The target is a PAAR motif protein from Photorhabdus, and the binder is a nanobody (VHH) of 121 residues.

Target sequence: MSKAVILLGDTTDHGGKVITAIDDYTHKGIPIAGKGDLVECPQCKGVFPIIQGADSLKYKGKSIALEGMQTACGAKLIASQHKFTLAS

Starting binder sequence: DVQLVESGGGLVQPGGSLRLSCAASGFLFNVKYEGWFRQAPGKEREFIGSIQVATLEAFYAVSEKGRFTISRDNSKNTLYLQMNSLRPEDTAVYYCAAIKRITEYSYKVYWGQGTLVTVSS

In silico complex, binder last:
Amino acid sequence: MSKAVILLGDTTDHGGKVITAIDDYTHKGIPIAGKGDLVECPQCKGVFPIIQGADSLKYKGKSIALEGMQTACGAKLIASQHKFTLAS
Amino acid sequence: DVQLVESGGGLVQPGGSLRLSCAASGFLFNVKYEGWFRQAPGKEREFIGSIQVATLEAFYAVSEKGRFTISRDNSKNTLYLQMNSLRPEDTAVYYCAAIKRITEYSYKVYWGQGTLVTVSS
């Protein structure tokens, strides 16, 4: 199964949003998020890092985040695009 | 636009306590959340916890196991991290962050420069 790459502004199953990403690594002009990037979560009322990343794709040492990966509050990432995917 | 200055770091013995401060200044409208992070040498930055500025509700990483407390004094725009029962593995540079809503759909994150905490005998 392939999983889509997460971008800045993508949402979570808690209604949250990815609010940081890798500024110089983009898909169609939108920065790609990785492990350690921050997610605002209105359900958990805080800001939480992405705690998972792909082993198969890193940018300058930072593992890229994929759909279904979790944040520190337990939210799961939802991708806004499905053209850039990685095999899982 | 937002400036954050951490203070209170230093050398402390194992089992000791330390309180870190993060003073926020500048244009603070729409700072919605603040957080504490740390980075030990050779490790990735680690989330400690965050706080919602309006309500003072805090959330903590599970790994902290109740040793750390986050609070904020809204009259001073100052975020605190109380650290108890310190251990050598808590040695790190500690950073605060402020998360400001810029538009209905976007946020900007501001970081402090960090304060070093060393736990050693």

The site on the target combines strand residues, including L38, E40 and K45 through P49, with loop residues such as I19, K35, A72 and C73. The binder meets it with its framework and its three variable loops, CDR1 to CDR3. Numbering is sequential along each chain, with no antibody scheme applied.

All structures and effects on binding here come from computer prediction, not laboratory measurement. Each trial mutates the best binder so far, called the reference.

## Trial 1: S106R

Binder S106, in CDR3, has no steady contact with the target. Does S106R weaken the interaction?

Prediction: No, the interaction tightens. R106 forms a salt bridge with target D23, and this pairing of opposite charges probably helps. Elsewhere, binder F59 reaches target C44 and binder V62 engages target A72 and C73, while binder Y107 leaves target E40. S106R is carried forward.

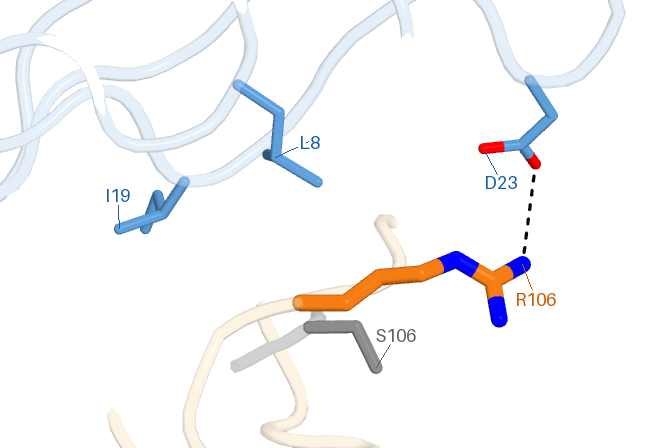
S106R near target L8, I19 and D23, with the old binder laid onto the new pose (old side chain gray, new orange, target residues blue). Each close-up shows one of several predicted models, with close polar atoms joined by dashes; a bond that most other predictions lack is treated as absent in the text.

## Trial 2: Y107S

Binder Y107, in CDR3, rests against target I19, and their backbones share a hydrogen bond. Should the Y107S variant bind worse than the reference?

Prediction: No, it should bind better. Serine keeps both interactions, binder R101 gains a salt bridge to target E40, and binder R106 meets target L8. Removing the bulky ring may let the loop settle more favorably. Y107S joins the reference.

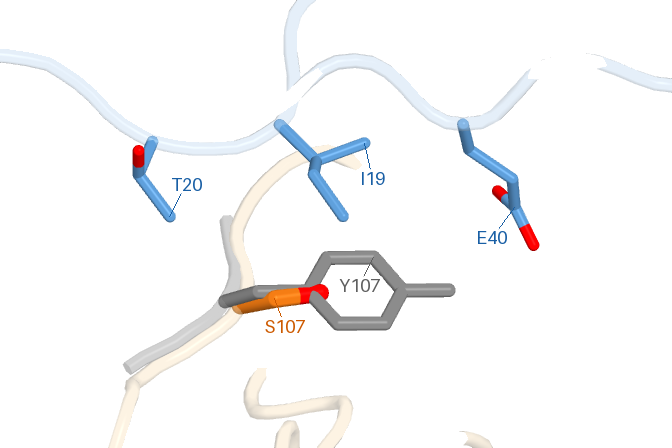
Y107S beside target I19, T20 and E40.

## Trial 3: S107Q

Binder S107 now supplies the packing and backbone bond to target I19. Does S107Q reduce the binder's hold on the target?

Prediction: Yes, the hold is greatly reduced. Glutamine still touches I19, but the backbone bond is gone. Its longer side chain may keep the two backbones from lining up. The reference keeps S107.

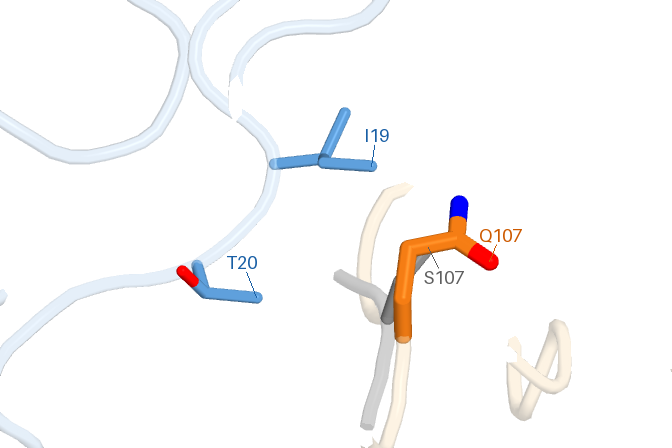
S107Q beside target I19 and T20.

## Trial 4: Q52Y, F59Y, R106I, S107V

In the binder's CDR2, Q52 grazes target K45, and F59 lies against target C44, K45 and F48. In CDR3, R106 contacts target L8 and D23, and S107 bonds to target I19. With Q52Y, F59Y, R106I and S107V, would the complex be more or less stable?

Prediction: Much less stable. The binder shifts, with Y52 against target K45 and Y59 against target F48 and C73. The salt bridges to target D23 and K35 disappear, as do the backbone bonds to I19 and A72. These losses plausibly outweigh the new packing, though no single mutation can be blamed. The reference stands.

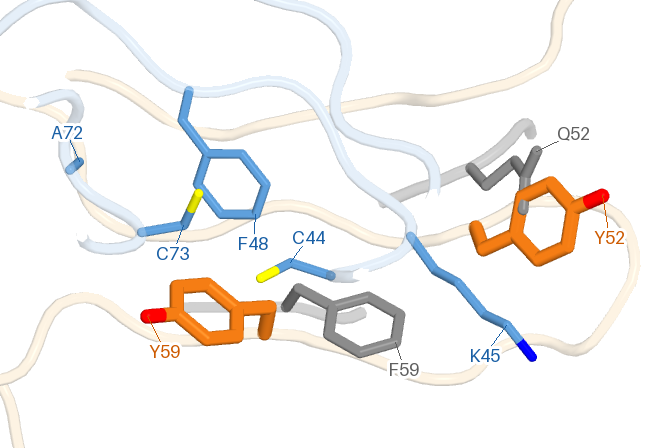
F59Y and Q52Y among target C44, K45, F48, A72 and C73.

## Trial 5: Y33N, R101L, S107D, V109I

Binder Y33, in CDR1, hydrogen-bonds to target E40 and lies against E40, G46 and V47. In CDR3, R101 pairs with target E40, S107 bonds to target I19, and V109 touches target L38. Is binding stronger or weaker with Y33N, R101L, S107D and V109I?

Prediction: Far weaker. The binder cannot be placed reliably, so its new contacts are unknown. Replacing both polar partners of target E40 is one plausible cause. None of these mutations is kept.

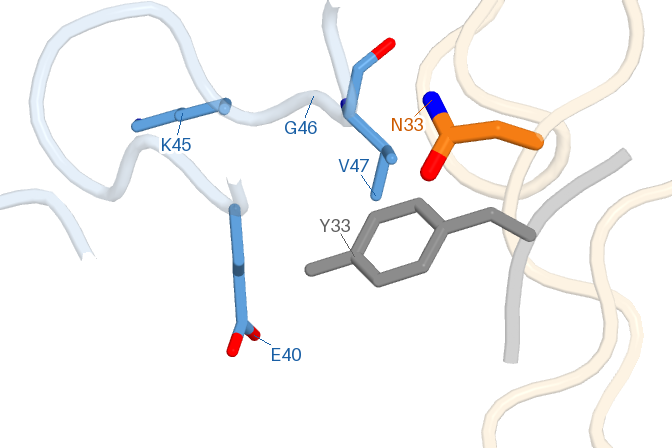
Y33N with target E40, K45, G46 and V47.

## Trial 6: F59L

The ring of binder F59 sits against target C44, K45 and F48. Does F59L weaken the interaction?

Prediction: Yes, it weakens it. Leucine touches the same residues, and binder E57 now leans on target K45, so the contacts do not explain the decline. The reference is unchanged.

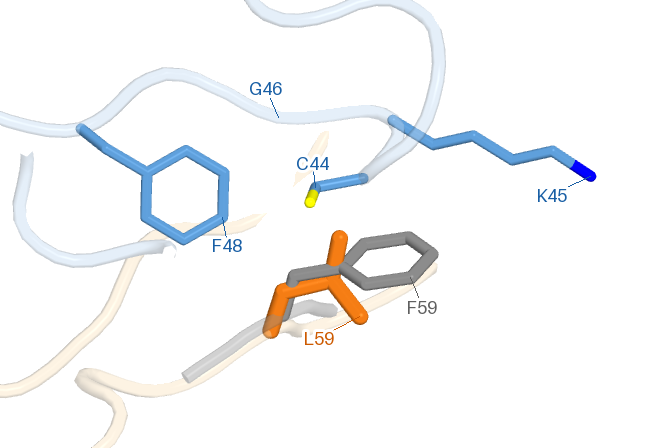
F59L next to target C44, K45, G46 and F48.

## Trial 7: Y33W

Binder Y33 covers target G46 and V47 while touching and hydrogen-bonding to target E40. Should Y33W bind worse than the reference?

Prediction: Yes, worse. Tryptophan retains the G46 and V47 contacts but loses E40. The larger ring lacks a hydroxyl and apparently cannot offer the carboxylate a well-placed donor. Y33 stays.

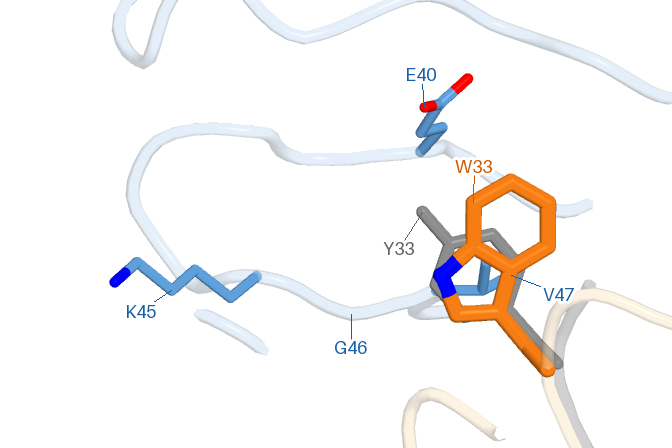
Y33W facing target E40, K45, G46 and V47.

## Trial 8: Y33H, R101H, S107E, V109F

Binder Y33 and R101 both engage target E40, while binder S107 and V109 meet target I19 and L38, respectively. Do Y33H, R101H, S107E and V109F together loosen the hold?

Prediction: Yes, severely. No dependable arrangement of the complex emerges. Histidine is shorter than tyrosine or arginine and mostly uncharged, so it may serve E40 poorly, but the other mutations could also contribute. The reference stays as it is.

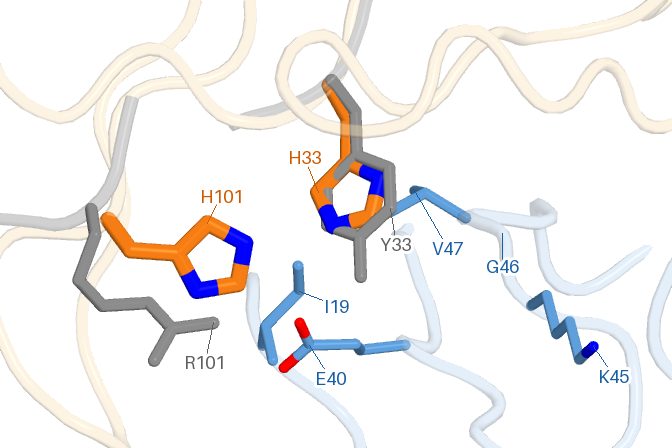
Y33H and R101H, with the variant laid onto the earlier design's pose, near target I19, E40, K45, G46 and V47.

## Trial 9: Y33F, F59T, Y105R, S107K

Binder Y105, in CDR3, only brushes target L8, V18 and I19. Binder Y33 and S107 hydrogen-bond to target E40 and I19, respectively, and binder F59 touches target C44, K45 and F48. Would Y33F, F59T, Y105R and S107K make the complex more or less stable?

Prediction: Much less stable. F33 keeps its packing without the hydrogen bond, T59 reaches only target F48, R105 grazes target L8, and K107 loses the backbone bond. Binder R101, R106 and V109 also let go of target E40, L8 and L38, respectively. The cost probably has several sources, and the set is dropped.

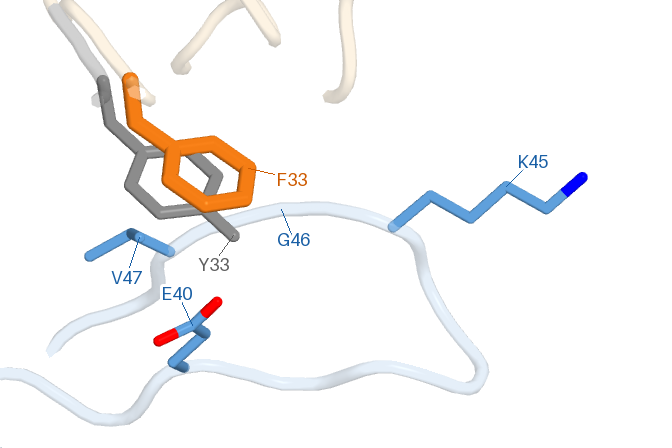
Y33F alongside target E40, K45, G46 and V47.

## Trial 10: Y33I

Binder Y33 spans target E40, G46 and V47. Which word fits the binding of Y33I, stronger or weaker?

Prediction: Weaker, by a wide margin. Isoleucine touches E40 and V47 but loses G46 and the hydrogen bond. Farther away, binder V62 releases target A72 and C73. A short, branched side chain seems to replace neither the flat ring nor its polar tip. Y33 remains.

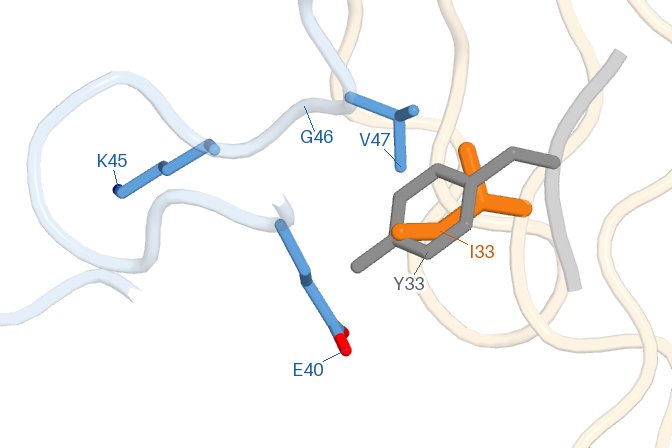
Y33I near target E40, K45, G46 and V47.

## Trial 11: Y105F

Binder Y105 makes glancing contact with target L8, V18 and I19. Does Y105F weaken the interaction?

Prediction: No, it is essentially unaffected. Phenylalanine skims the same residues, suggesting that this hydroxyl contributes little. The reference keeps Y105.

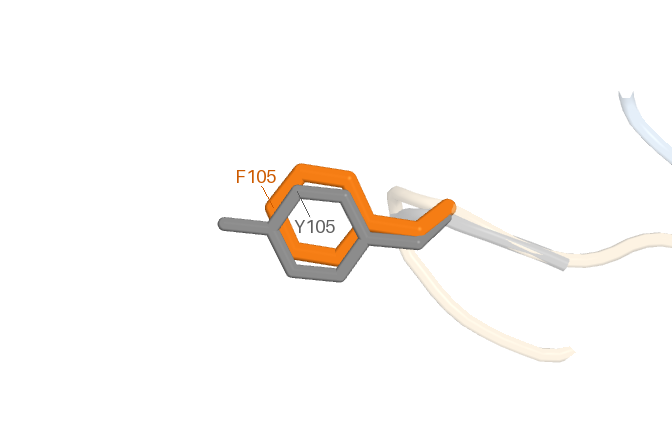
Y105F, with no target residue close enough to be drawn.

## Trial 12: E57R, Y105F, S107F, V109E

Binder E57, in CDR2, lightly touches target K45, and binder Y105 skims target L8, V18 and I19. Binder S107 bonds to target I19, and binder V109 rests on target L38. Should a variant with E57R, Y105F, S107F and V109E bind worse than the reference?

Prediction: Yes, far worse. F105 stays peripheral and F107 keeps the backbone bond. However, R57 brings positive charge close to target K45, and E109 sets a carboxylate against the nonpolar target L38. Charge repulsion and the cost of stripping water from a charge are likely contributors, though neither is tested alone. Nothing is carried forward.

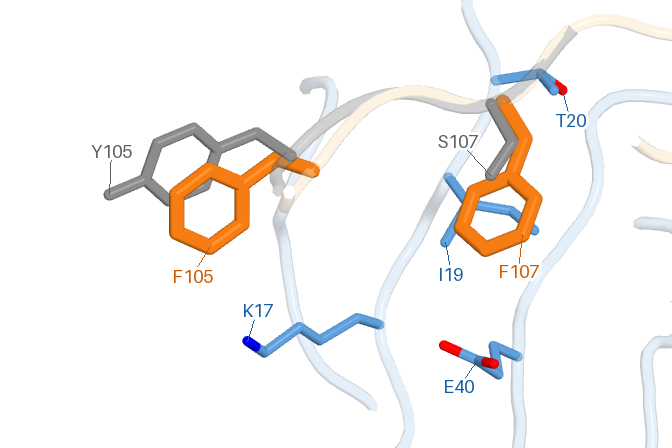
Y105F and S107F with target K17, I19, T20 and E40.

## Trial 13: Y33N, S50H, R101L, V109L

Binder S50, in CDR2, hydrogen-bonds to the backbone of target V47. Binder Y33 and R101 hold target E40, and binder V109 meets target L38. Do Y33N, S50H, R101L and V109L reduce the hold?

Prediction: Yes, sharply. The binder's placement is too uncertain to read contacts from. As in trials 5 and 8, both polar partners of E40 are replaced, and histidine may also crowd the space that serine occupies. The reference is retained.

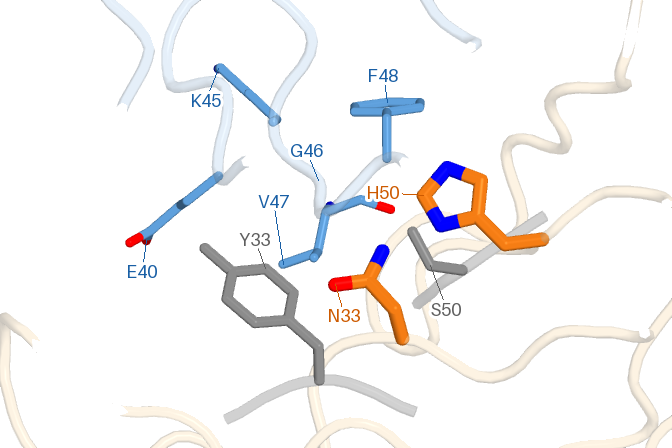
Y33N and S50H with target E40, K45, G46, V47 and F48.

## Trial 14: I99V, Y105F, R106F, S107T

In the binder's CDR3, I99 lies against target L38, Y105 brushes target L8, V18 and I19, R106 pairs with target D23, and S107 bonds to target I19. Would I99V, Y105F, R106F and S107T leave the complex more or less stable?

Prediction: About equally stable. The binder shifts, bringing V99 against target I19 and V47, while F106 has no lasting contact. The D23 salt bridge and hydrogen bonds to target I19, E40 and A72 are lost. New packing, including binder F37 on target L38 and P49, may compensate. The reference does not change.

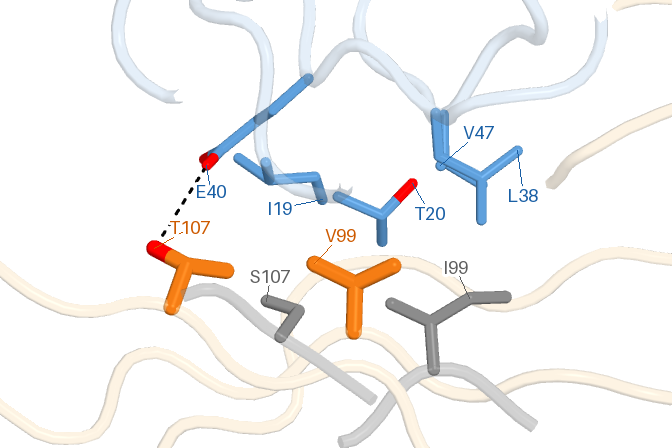
I99V and S107T among target I19, T20, L38, E40 and V47.

## Trial 15: R106H

Binder R106 touches target L8 and forms a salt bridge with target D23. Is binding stronger or weaker with R106H?

Prediction: Neither; about equal. Histidine keeps the L8 contact and hydrogen-bonds to D23, so a full positive charge seems unnecessary here. R106 stays in the reference.

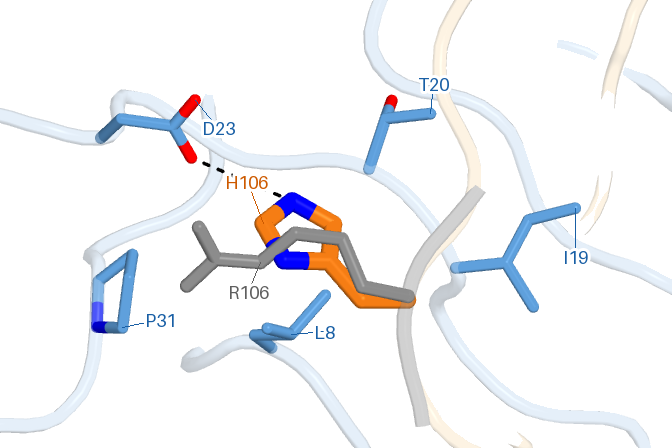
R106H near target L8, I19, T20, D23 and P31.

## Trial 16: Q52N, F59E, Y105I, S107A

Binder Q52 grazes target K45, and binder F59 rests on target C44, K45 and F48. Binder Y105 skims target L8, V18 and I19, and binder S107 bonds to that same I19. Do Q52N, F59E, Y105I and S107A weaken the interaction?

Prediction: No, it tightens. N52 has no steady partner, E59 touches only target F48, and I105 remains peripheral. A107 preserves the packing and backbone bond with target I19, which evidently need no serine hydroxyl. The contacts do not explain the gain, and no mutation can be credited alone. All four enter the reference.

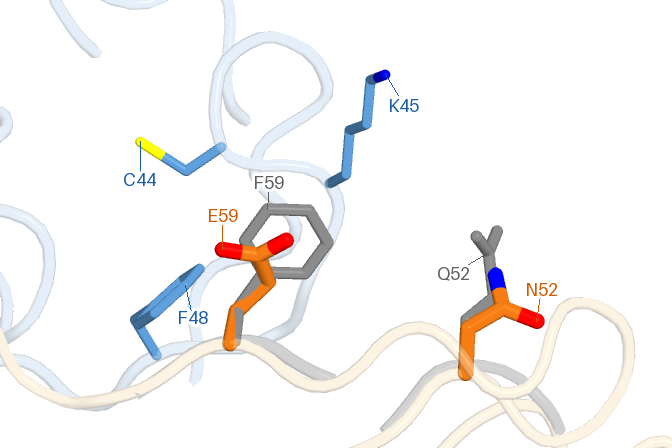
F59E and Q52N beside target C44, K45 and F48.

## Trial 17: I99Y

Binder I99 makes nonpolar contact with target L38. Should I99Y bind worse than the reference?

Prediction: Yes, worse. Tyrosine keeps L38 and adds target V47, but binder Y33 loses its hydrogen bond to target E40. The larger ring may disturb that neighboring interaction without adding enough in return. I99 is kept.

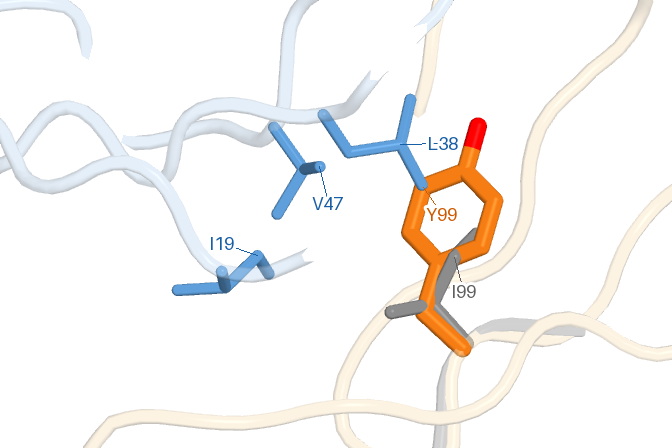
I99Y next to target I19, L38 and V47.

## What this target wants from a binder

The best design is the variant from trial 16, which is predicted to bind far better than the start and has a confidently modelled interface. It differs from the start by Q52N, F59E, Y105I, S106R and Y107A.

Final binder sequence: DVQLVESGGGLVQPGGSLRLSCAASGFLFNVKYEGWFRQAPGKEREFIGSINVATLEAEYAVSEKGRFTISRDNSKNTLYLQMNSLRPEDTAVYYCAAIKRITEIRAKVYWGQGTLVTVSS

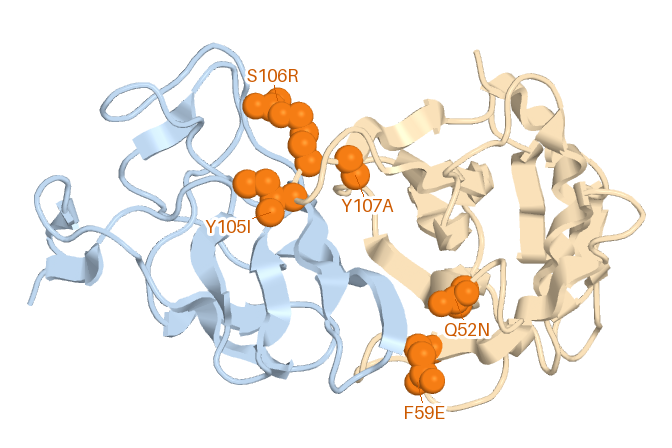
The whole final complex, with the target pale blue, the binder pale orange, and side chains that differ from the start as orange spheres.

The predictions favor tyrosine at binder position 33, where the ring covers target G46 and V47 and the hydroxyl can bond to E40. Binder R101 adds a salt bridge to the same glutamate, although it is never mutated alone. At binder 107 they favor a small side chain, serine or alanine, with the backbone bonded to target I19. At binder 106, arginine or histidine suits target D23, though a shifted binder can do without that contact.

The remaining contacts are mostly untested one at a time. The binder's aliphatic I99 and V109 cover target L38, and its small, polar S50 bonds to the backbone of target V47. From the framework, aromatic F47 lies against target F48, P49 and A72, acidic E44 pairs with target K35, and V62 meets target A72 and C73. Binder positions 52 and 105 look peripheral. Position 59 follows no simple rule, since leucine does worse than phenylalanine while glutamate appears in the best combination.

The predictions argue against tryptophan or isoleucine at binder 33, glutamine at 107 and tyrosine at 99. More tentatively, because the evidence comes from combined mutations, they disfavor replacing both polar partners of target E40, placing positive charge beside target K45, or pressing a charged group against target L38.